User: What surface does this antibody Fv cover on its target, the phosphoribosylformylglycinamidine synthase subunit PurS?

Target: MTAFTATVTVRLKRGVLDPEAETTQRSLERLGFDLNDLRSADVFELDLDADSAEDAAERAEEMAERLLANPTIHDYDIEVTDAE

Starting Fv: VH: QVQLQESGPGLVKPSETLSLTCSVSGASAGKSASIWIRQPAGKGLEWIGRFSNRRVRLYNPSLRSRVTMSVDTSKNQFSLKLTSVTAADTAVYYCARDEFDEETKERYEYWGQGTLVTVSS VL: DIQMTQSPATLSASVGDRVSITCRASQSVSDYLAWYQQKPGKAPKLLIYKASNLSSGVPSRFSGSGSGSEFTLTISSLQPDDFAIYYCQQLGLIPFTFGQGTKVEIK

The predicted pose of the binder on its target:
């Protein structure tokens, strides 16, 4: 067993409405910033023990599919590193 | 049969971005692990990174800040970008695909033929 | 990074000989080790995965053994087709490092 960090980034799929992001963009525009679009994401940093980097990745993917993301409305990305 | 073929420019100037594409035939590019490896002339092999299931990325930490890996499912290709190149990045670059069949317990690994990229002023 | 050290660097042998190549990891990688064969001008070919499992289509004269930090690739009866450079690679910890290679020369 070796310690790994899995970083899971969860975003809404293209075409899914994101009212919080829209509100944030309007607030920035009221402050005088110009932007064409605003999108946000959730990031989860998972510290876990696994037999290998690939095992850590598989467990992180399962956590994302079952809980951290809703596959119907989200996309997610995972990066695995050795823990410090 | 599954076949992989690297493509991209053979010559890249220092400080520019090296871009390579691996075309996959006989399988879906986004369904397995996509791997990049390089080999400087007359030297050993260096693992660059692995991109699995269009979602999971593992990177060589020494290259991480300069590497981007991606998959284009519409073209059935996966790609490598390496920024800010120097002469030390001159190598033959290989793409590879790693599959494991859980039912048969057999592992298959397919490699492209390799493409030389030279970084020169 | 885990350093993978192969020995010997060069091995000269006759057709029919039993030869062995060793690979030592600077720390334990359990059984997460692969062996590759690379012929001049060609991509590497996977021979052995998870220390001892023969990859599909690889001749049975190839075998792998070991775990932890010491591993061996054995060719039971060397054939002319086995002239190549052999590499080990650990796949336990990032980055997945290769050994420096062992060149097998056929007399």
């Amino acid at each position: 067993m070796t310690a790994f960090t899995a970083t899971v980034t969860v975003r809404l799929k293209r075409g899914v409405l994101d009212p919080e992001a829209e509100t944030t963009q309007r607030s920035l525009e009221r402050l005088g910033f110009d932007l064409n679009d605003l999108r946000s994401a959730d990031v989860f940093e998972l510290d876990l023990d696994a037999d290998s980097a690939e095992d850590a990745a598989e467990r992180a993917e399962e956590m994302a599919e079952r809980l951290l993301a809703n596959p119907t409305i989200h996309d997610y990305d995972i990066e695995v590193t050795d823990a410090e | 049969q599954v076949q992989l073929q690297e493509s991209g420019p053979g010559l890249v100037k220092p400080s520019e971005t090296l871009s390579l594409t691996c075309s996959v035939s006989g399988a879906s590019a986004g369904k397995s692990a996509s791997i990049w490896i390089r080999q400087p002339a007359g030297k050993g092999l260096e693992w660059i990174g692995r991109f699995s299931n269009r979602r999971v990325r593992l990177y060589n930490p020494s290259l991480r800040s300069r590497v981007t890996m991606s998959v284009d499912t519409s073209k059935n290709q996966f790609s490598l970008k390496l920024t800010s190149v120097t002469a030390a990045d001159t190598a033959v670059y290989y793409c590879a695909r790693d599959e494991f069949d859980e039912e048969t317990k057999e592992r298959y690994e397919y490699w492209g033929q390799g493409t030389l990229v030279t970084v020169s002023s | 990074d885990i350093q993978m050290t192969q020995s010997p660097a060069t091995l000269s042998a006759s057709v029919g000989d039993r030869v062995s190549i060793t690979c030592r990891a600077s720390q334990s990688v359990s059984d997460y080790l692969a062996w590759y064969q690379q012929k001049p001008g060609k991509a590497p070919k996977l021979l052995i995965y998870k220390a001892s499992n023969l990859s599909s289509g690889v001749p049975s004269r190839f075998s792998g053994s070991g775990s932890g930090s010491e591993f061996t690739l054995t060719i039971s009866s060397l054939q002319p087709d086995d002239f190549a450079i052999y590499y080990c690679q650990q796949l336990g910890l990032i980055p997945f490092t290769f050994g420096q290679g062992t060149k097998v020369e056929i007399k």

Advisor: It covers an acidic patch spanning a helix bearing E54 and E61, the preceding loop, and the strand from Y76 to D82. The structures and binding effects described here are predictions, not measurements. Numbering is sequential along each chain; binder residues carry VH or VL, and unlabelled residues are the target's.

User: VH V56W, VH D98H and VL Y32H: keep or toss, binding-wise?

Advisor: Toss; predicted binding worsens. VH V56 touches I78, while tryptophan also reaches E54, A57 and E61. VH H98 removes a negative charge near E54, and VL H32 replaces packing against D51 with a hydrogen bond. These apparently useful contacts don't explain the loss.

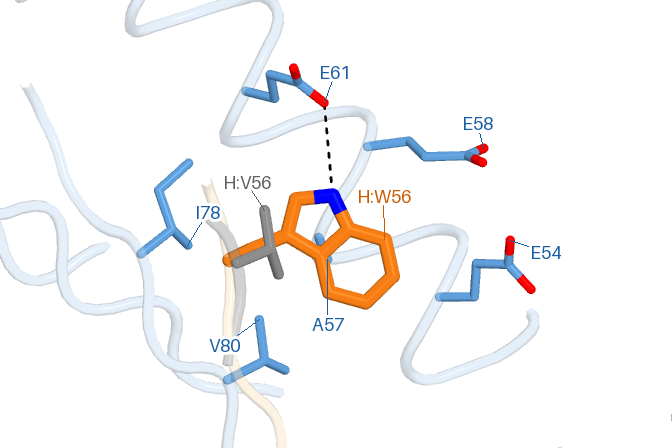
VH V56W near E54, A57, E61 and I78, with the old side chain gray, the new one orange and target residues blue. These views use one predicted model apiece and draw its polar contacts as dashes; the discussion ignores those that don't recur across predictions.

User: Do VH R55G and VL L93G damage the interface?

Advisor: Yes, predicted binding suffers greatly, and no reliable pose emerges. In the starting design, VH R55 rests against Y76 and pairs its backbone with I78, while VL L93 covers T2 and F4. Two glycines plausibly strip that packing and loosen both loops.

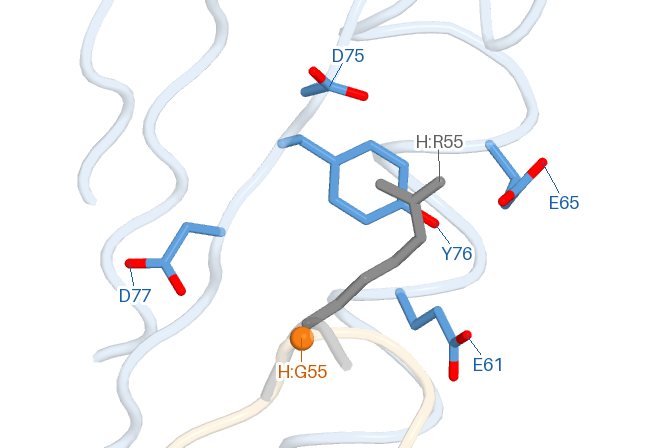
VH R55G near E65, Y76 and D77.

User: If built, would a variant with VL Y32H and VL G92K beat the starting design?

Advisor: Yes, it is predicted to bind better, and it becomes the current lead. Histidine retains tyrosine's packing against D51 and target S52 and adds a hydrogen bond to D51. Lysine keeps glycine's backbone bond to A53, adding a salt bridge to D51 and a hydrogen bond to its backbone. Together they seem to suit this acidic loop, although VL D31 now sits near the like-charged D51.

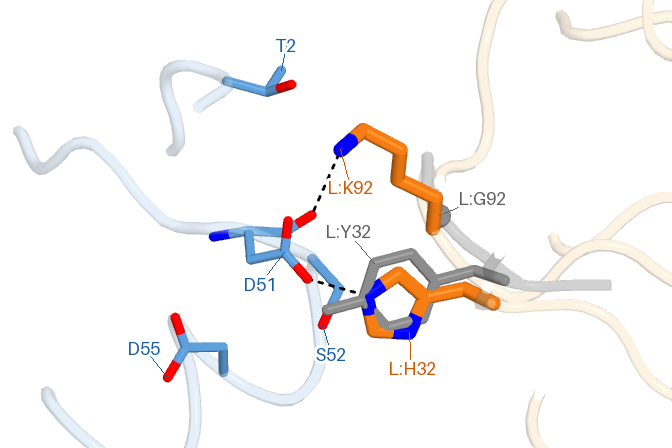
VL G92K and VL Y32H near T2, D51 and target S52.

User: How do VL K92F and VL I94G affect recognition of the target?

Advisor: Predicted recognition suffers badly, with no dependable bound structure. Phenylalanine cannot reproduce lysine's salt bridge to D51, and glycine lacks the side chain that VL I94 lays against A53 and V80. Either loss could matter.

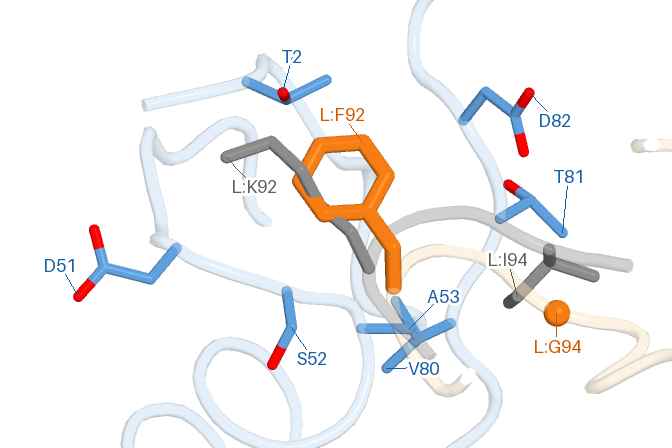
VL K92F and VL I94G near D51, A53 and V80.

User: Would you expect VH R54K and VH Y59K to destabilise the complex?

Advisor: Yes, it is predicted to be less stable. VH position 54 only grazes D77 with either residue. VH Y59 lies against E79, which lysine hardly reaches, so the added positive charge apparently fails to compensate for the lost ring.

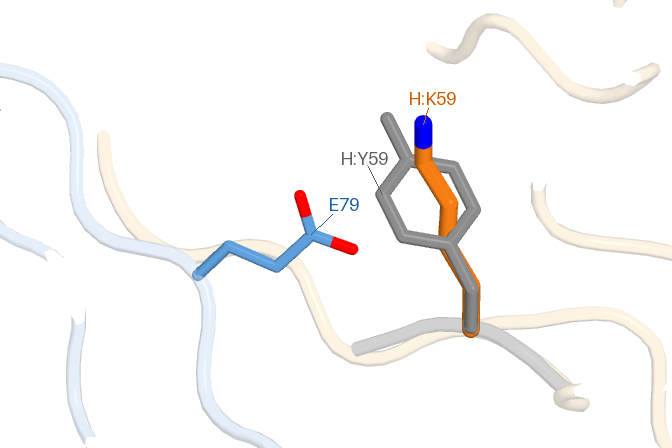
VH Y59K beside E79.

User: Is a variant with VH V56S and VH L58I expected to keep, gain or lose binding?

Advisor: It is expected to gain, and both substitutions join the current lead. Serine retains valine's contact with I78 and also touches and hydrogen-bonds to E61, while packing at VH position 58 shifts from V80 to A53. E61 loses its bond to VH N53 but gains one to VH S52, plus contact with VH R54. A small hydroxyl side chain may let the loop settle around this glutamate.

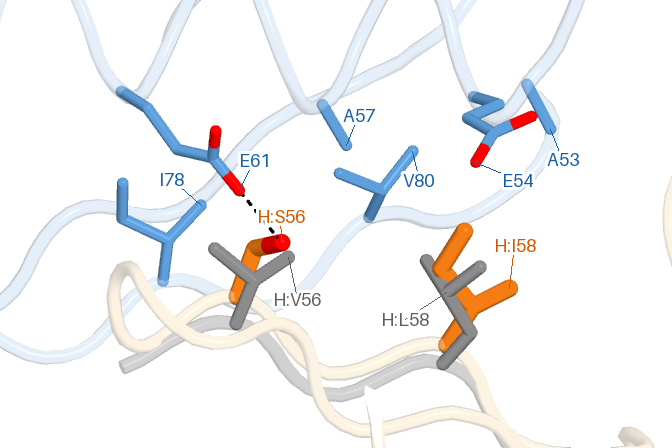
VH V56S and VH L58I near A53, E61, I78 and V80.

User: VH S52K with VH R107H: keep or toss?

Advisor: Toss; modelled binding worsens. Lysine trades serine's hydrogen bond to E61 for salt bridges to E54 and E58, while histidine drops arginine's bridge to E54. VH R54 also loses E61 and E62, so the new charge pairs seem not to cover the losses.

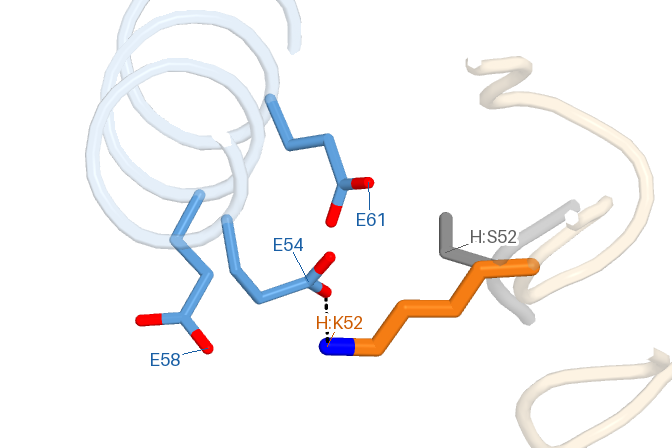
VH S52K near E54, E58 and E61.

User: Is the interface harmed by VH S52A, VH R55D and VH S56Q?

Advisor: Yes, computed binding falls sharply, and the Fv cannot be placed with confidence. The step removes both hydroxyls that bond to E61. It also turns VH R55, the current lead's salt-bridge partner for D77, into an acid that probably repels it.

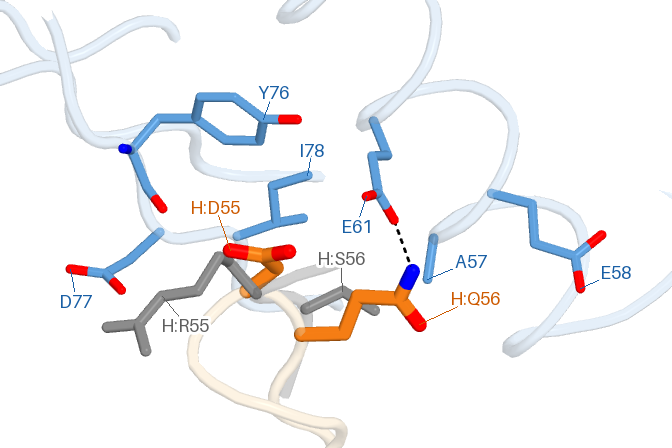
VH R55D and VH S56Q near E61, Y76, D77 and I78.

User: Would a variant with VH S52D and VL L93E outbind the current lead?

Advisor: No, it is predicted to fall far short, without a trustworthy pose. One carboxylate replaces a hydrogen-bond donor to E61, and another replaces the leucine against T2 and F4. Repulsion and the cost of burying charge are plausible causes.

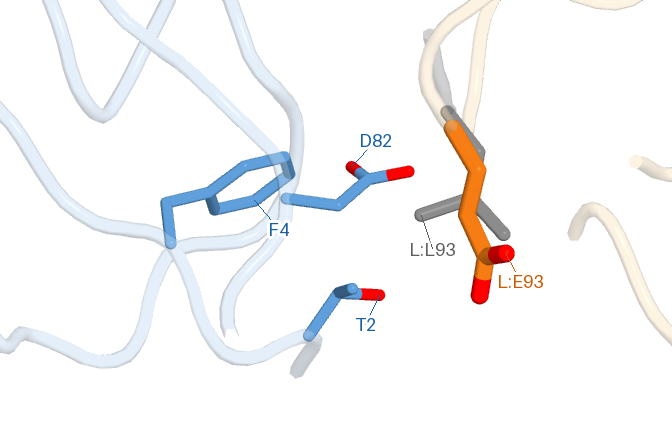
VL L93E near T2, F4 and D82.

User: What do VH R50I and VL L93M do to recognition?

Advisor: Modelled recognition is much poorer. Isoleucine loses arginine's packing and salt bridge with E54, and methionine keeps leucine's contact with T2 but not F4. VH Y59 also leaves E79. Losing a countercharge for E54 may be costly, though this step doesn't isolate it.

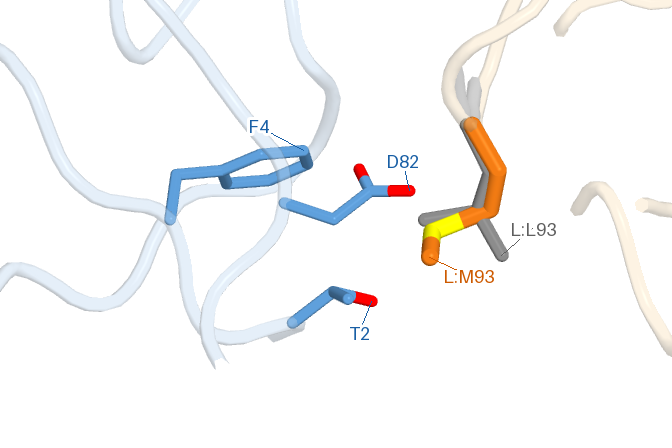
VL L93M near T2, F4 and D82.

User: Are VH R55G and VH R57T likely to destabilise the complex?

Advisor: Yes, predicted stability drops. The backbone hydrogen bonds to I78 and V80 survive, but both salt bridges to D77 disappear, along with packing against Y76 and D77. The arginines appear to add grip beyond the strand pairing itself.

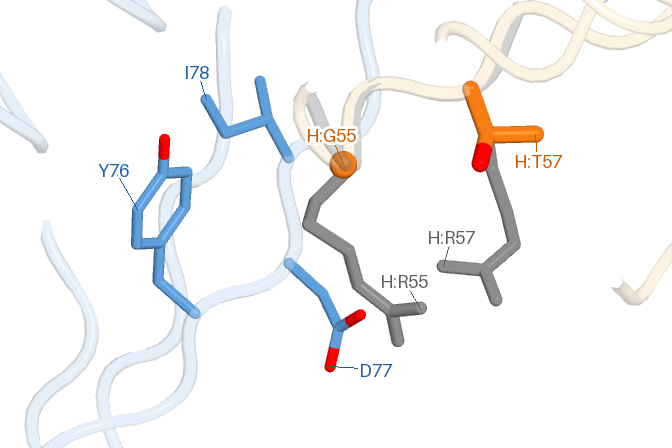
VH R57T and VH R55G near Y76, D77 and I78.

User: With VH S56D, VH I58Y and VL F96S, is binding kept, gained or lost?

Advisor: A large loss is predicted, and the pose is uncertain. Aspartate puts negative charge where serine bonds to E61. VH I58 and VL F96 both touch A53 in the current lead, so enlarging one and shrinking the other may spoil that fit.

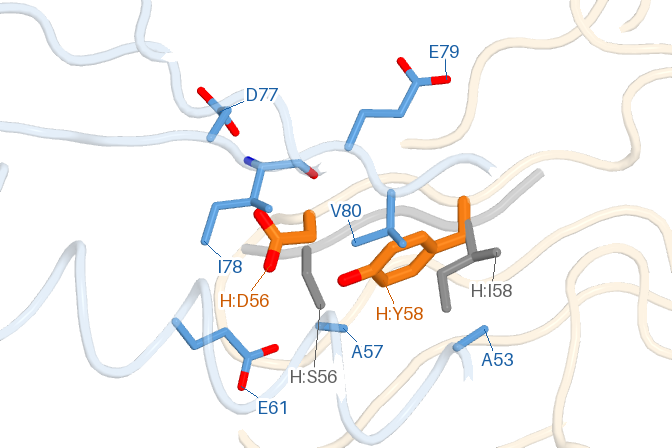
VH I58Y and VH S56D near A53, E61 and V80, with the variant laid onto the earlier design's pose.

User: Keep or toss VH R57N, VH Y59N and VL I94N?

Advisor: Toss; predicted binding is far worse. Backbone bonds to I78, V80 and D82 persist. However, VH N57 loses the bridge to D77, VH N59 loses contact with E79, and VL N94 gives up packing against A53, V80, T81 and D82. Short, polar asparagines seem unable to supply the charge and nonpolar surface they replace.

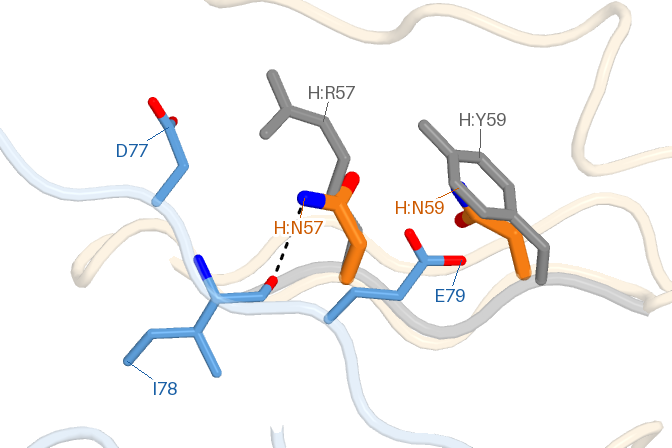
VH R57N and VH Y59N near D77, I78 and E79.

User: Would VH S52M and VH R107Y damage the interface?

Advisor: Yes, binding is expected to suffer severely. Methionine lies against E54 and A57 instead of bonding to E61, and tyrosine loses arginine's salt bridge to E54. VH N53 picks up E61, but VH R54 loses E61 and E62. The same loss accompanies lysine at VH position 52, suggesting that long side chains there disturb the loop.

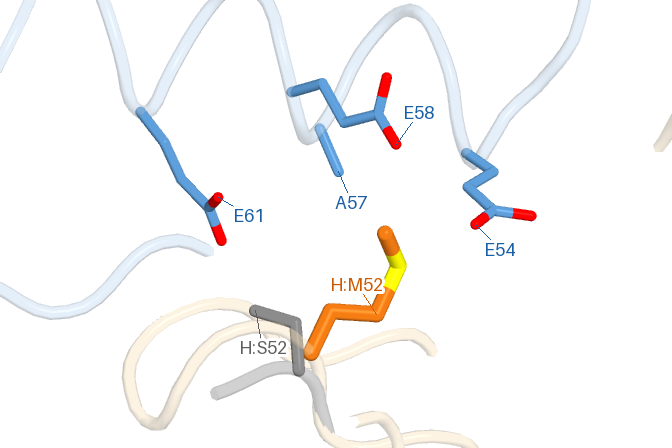
VH S52M near E54, A57 and E61.

User: Assuming it were built, would a variant with VH S56W and VH D98S beat the current lead?

Advisor: No, its computed binding is far weaker. Tryptophan keeps serine's contacts with E61 and I78 and adds A57, while VH S98 removes an acid near E54. VH R55 gains a bridge to E65, but VH S52 and VH R54 lose their hold on the helix. Bulk at VH position 56 may disrupt its neighbours, although both tryptophan variants also replace VH D98, so the cause is unresolved.

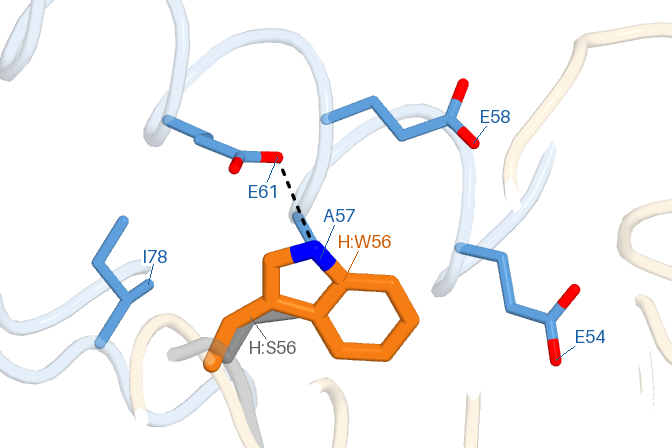
VH S56W near A57, E61 and I78.

User: How does recognition respond to VH A29G, VH K105L and VL D31K?

Advisor: Predicted recognition improves, and all three join the current lead. VH L105 lies against D55 and E58, where lysine has no stable contact. VL K31 makes no lasting contact but removes an acid near D51, and VH position 29 stays off the target. Elsewhere, VH K31 gains bridges to E58 and E62, while D51 loses its bridge to VL K92 and a hydrogen bond to VL H32. Better helix coverage and reduced repulsion may outweigh those losses.

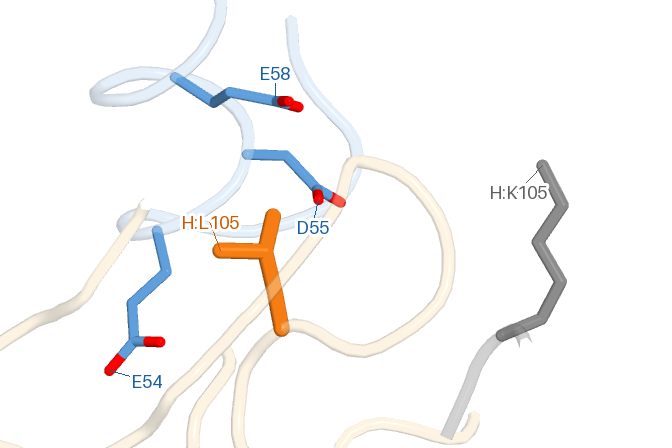
VH K105L near E54, D55 and E58, with the old binder laid onto the new pose.

User: Would you expect VH S52V and VH L105V to make the complex less stable?

Advisor: Yes, the modelled complex is destabilised. VH V52 lacks the hydroxyl that bonds to E61, and VH V105 touches E54 rather than D55 and E58. Both VH K31 salt bridges also vanish, suggesting a looser hold on the helix.

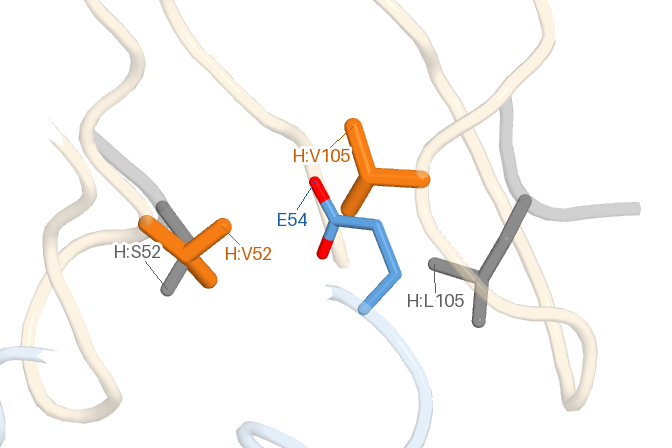
VH L105V and VH S52V with E54, with the old binder laid onto the new pose.

User: Should VH I58L, VH Y108H and VL I94N keep, gain or lose binding?

Advisor: They are predicted to lose a great deal. VH L58 keeps A53 but exchanges E54 for V80, and VH H108 loses tyrosine's hydrogen bond to E54. VL N94 merely brushes A53, V80 and D82, where isoleucine packs. VH L105 also leaves the helix, and restored bonds to D51 apparently cannot compensate.

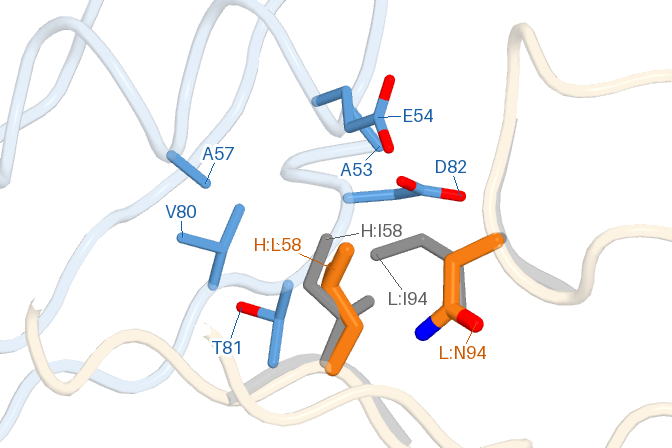
VL I94N and VH I58L near A53, E54, V80 and D82.

User: Which design is best overall?

Advisor: It is the one carrying VH A29G, VH V56S, VH L58I, VH K105L, VL D31K, VL Y32H and VL G92K. Its interface is confidently modelled, and its predicted binding is far better than the starting design's.

Final Fv: VH: QVQLQESGPGLVKPSETLSLTCSVSGASGGKSASIWIRQPAGKGLEWIGRFSNRRSRIYNPSLRSRVTMSVDTSKNQFSLKLTSVTAADTAVYYCARDEFDEETLERYEYWGQGTLVTVSS VL: DIQMTQSPATLSASVGDRVSITCRASQSVSKHLAWYQQKPGKAPKLLIYKASNLSSGVPSRFSGSGSGSEFTLTISSLQPDDFAIYYCQQLKLIPFTFGQGTKVEIK

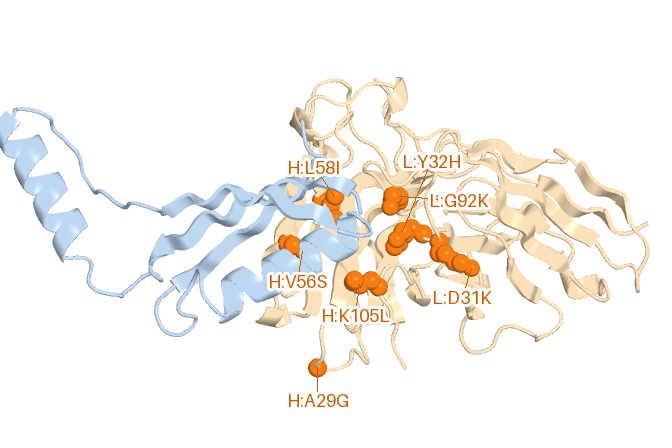
The whole final complex, with the target pale blue, the binder pale orange and side chains that differ from the start as orange spheres.

User: What does this target want from a binder?

Advisor: The predictions favor backbone pairing with I78 and V80, surrounded by well-placed positive charges: VH R55 and VH R57 at D77, VH R50 at E54, and VH K31 and VH R54 along the acidic helix. Near E61 they favor small hydrogen-bond donors, VH S52 and VH S56. VH Y108 supplies a donor for E54, as VL H32 and VL K92 do for the backbone of D51.

They also favor nonpolar or aromatic packing: VL L93 on T2 and F4; VL I94, VL F96 and VH I58 around A53; VH Y59 on E79; and VH L105 on D55 and E58.

They argue against new acids or bulky side chains facing E61, glycine or polar replacements at the packing sites, and assuming that any added lysine helps against an acidic target. Because every step combines substitutions, these preferences for individual positions remain inferences.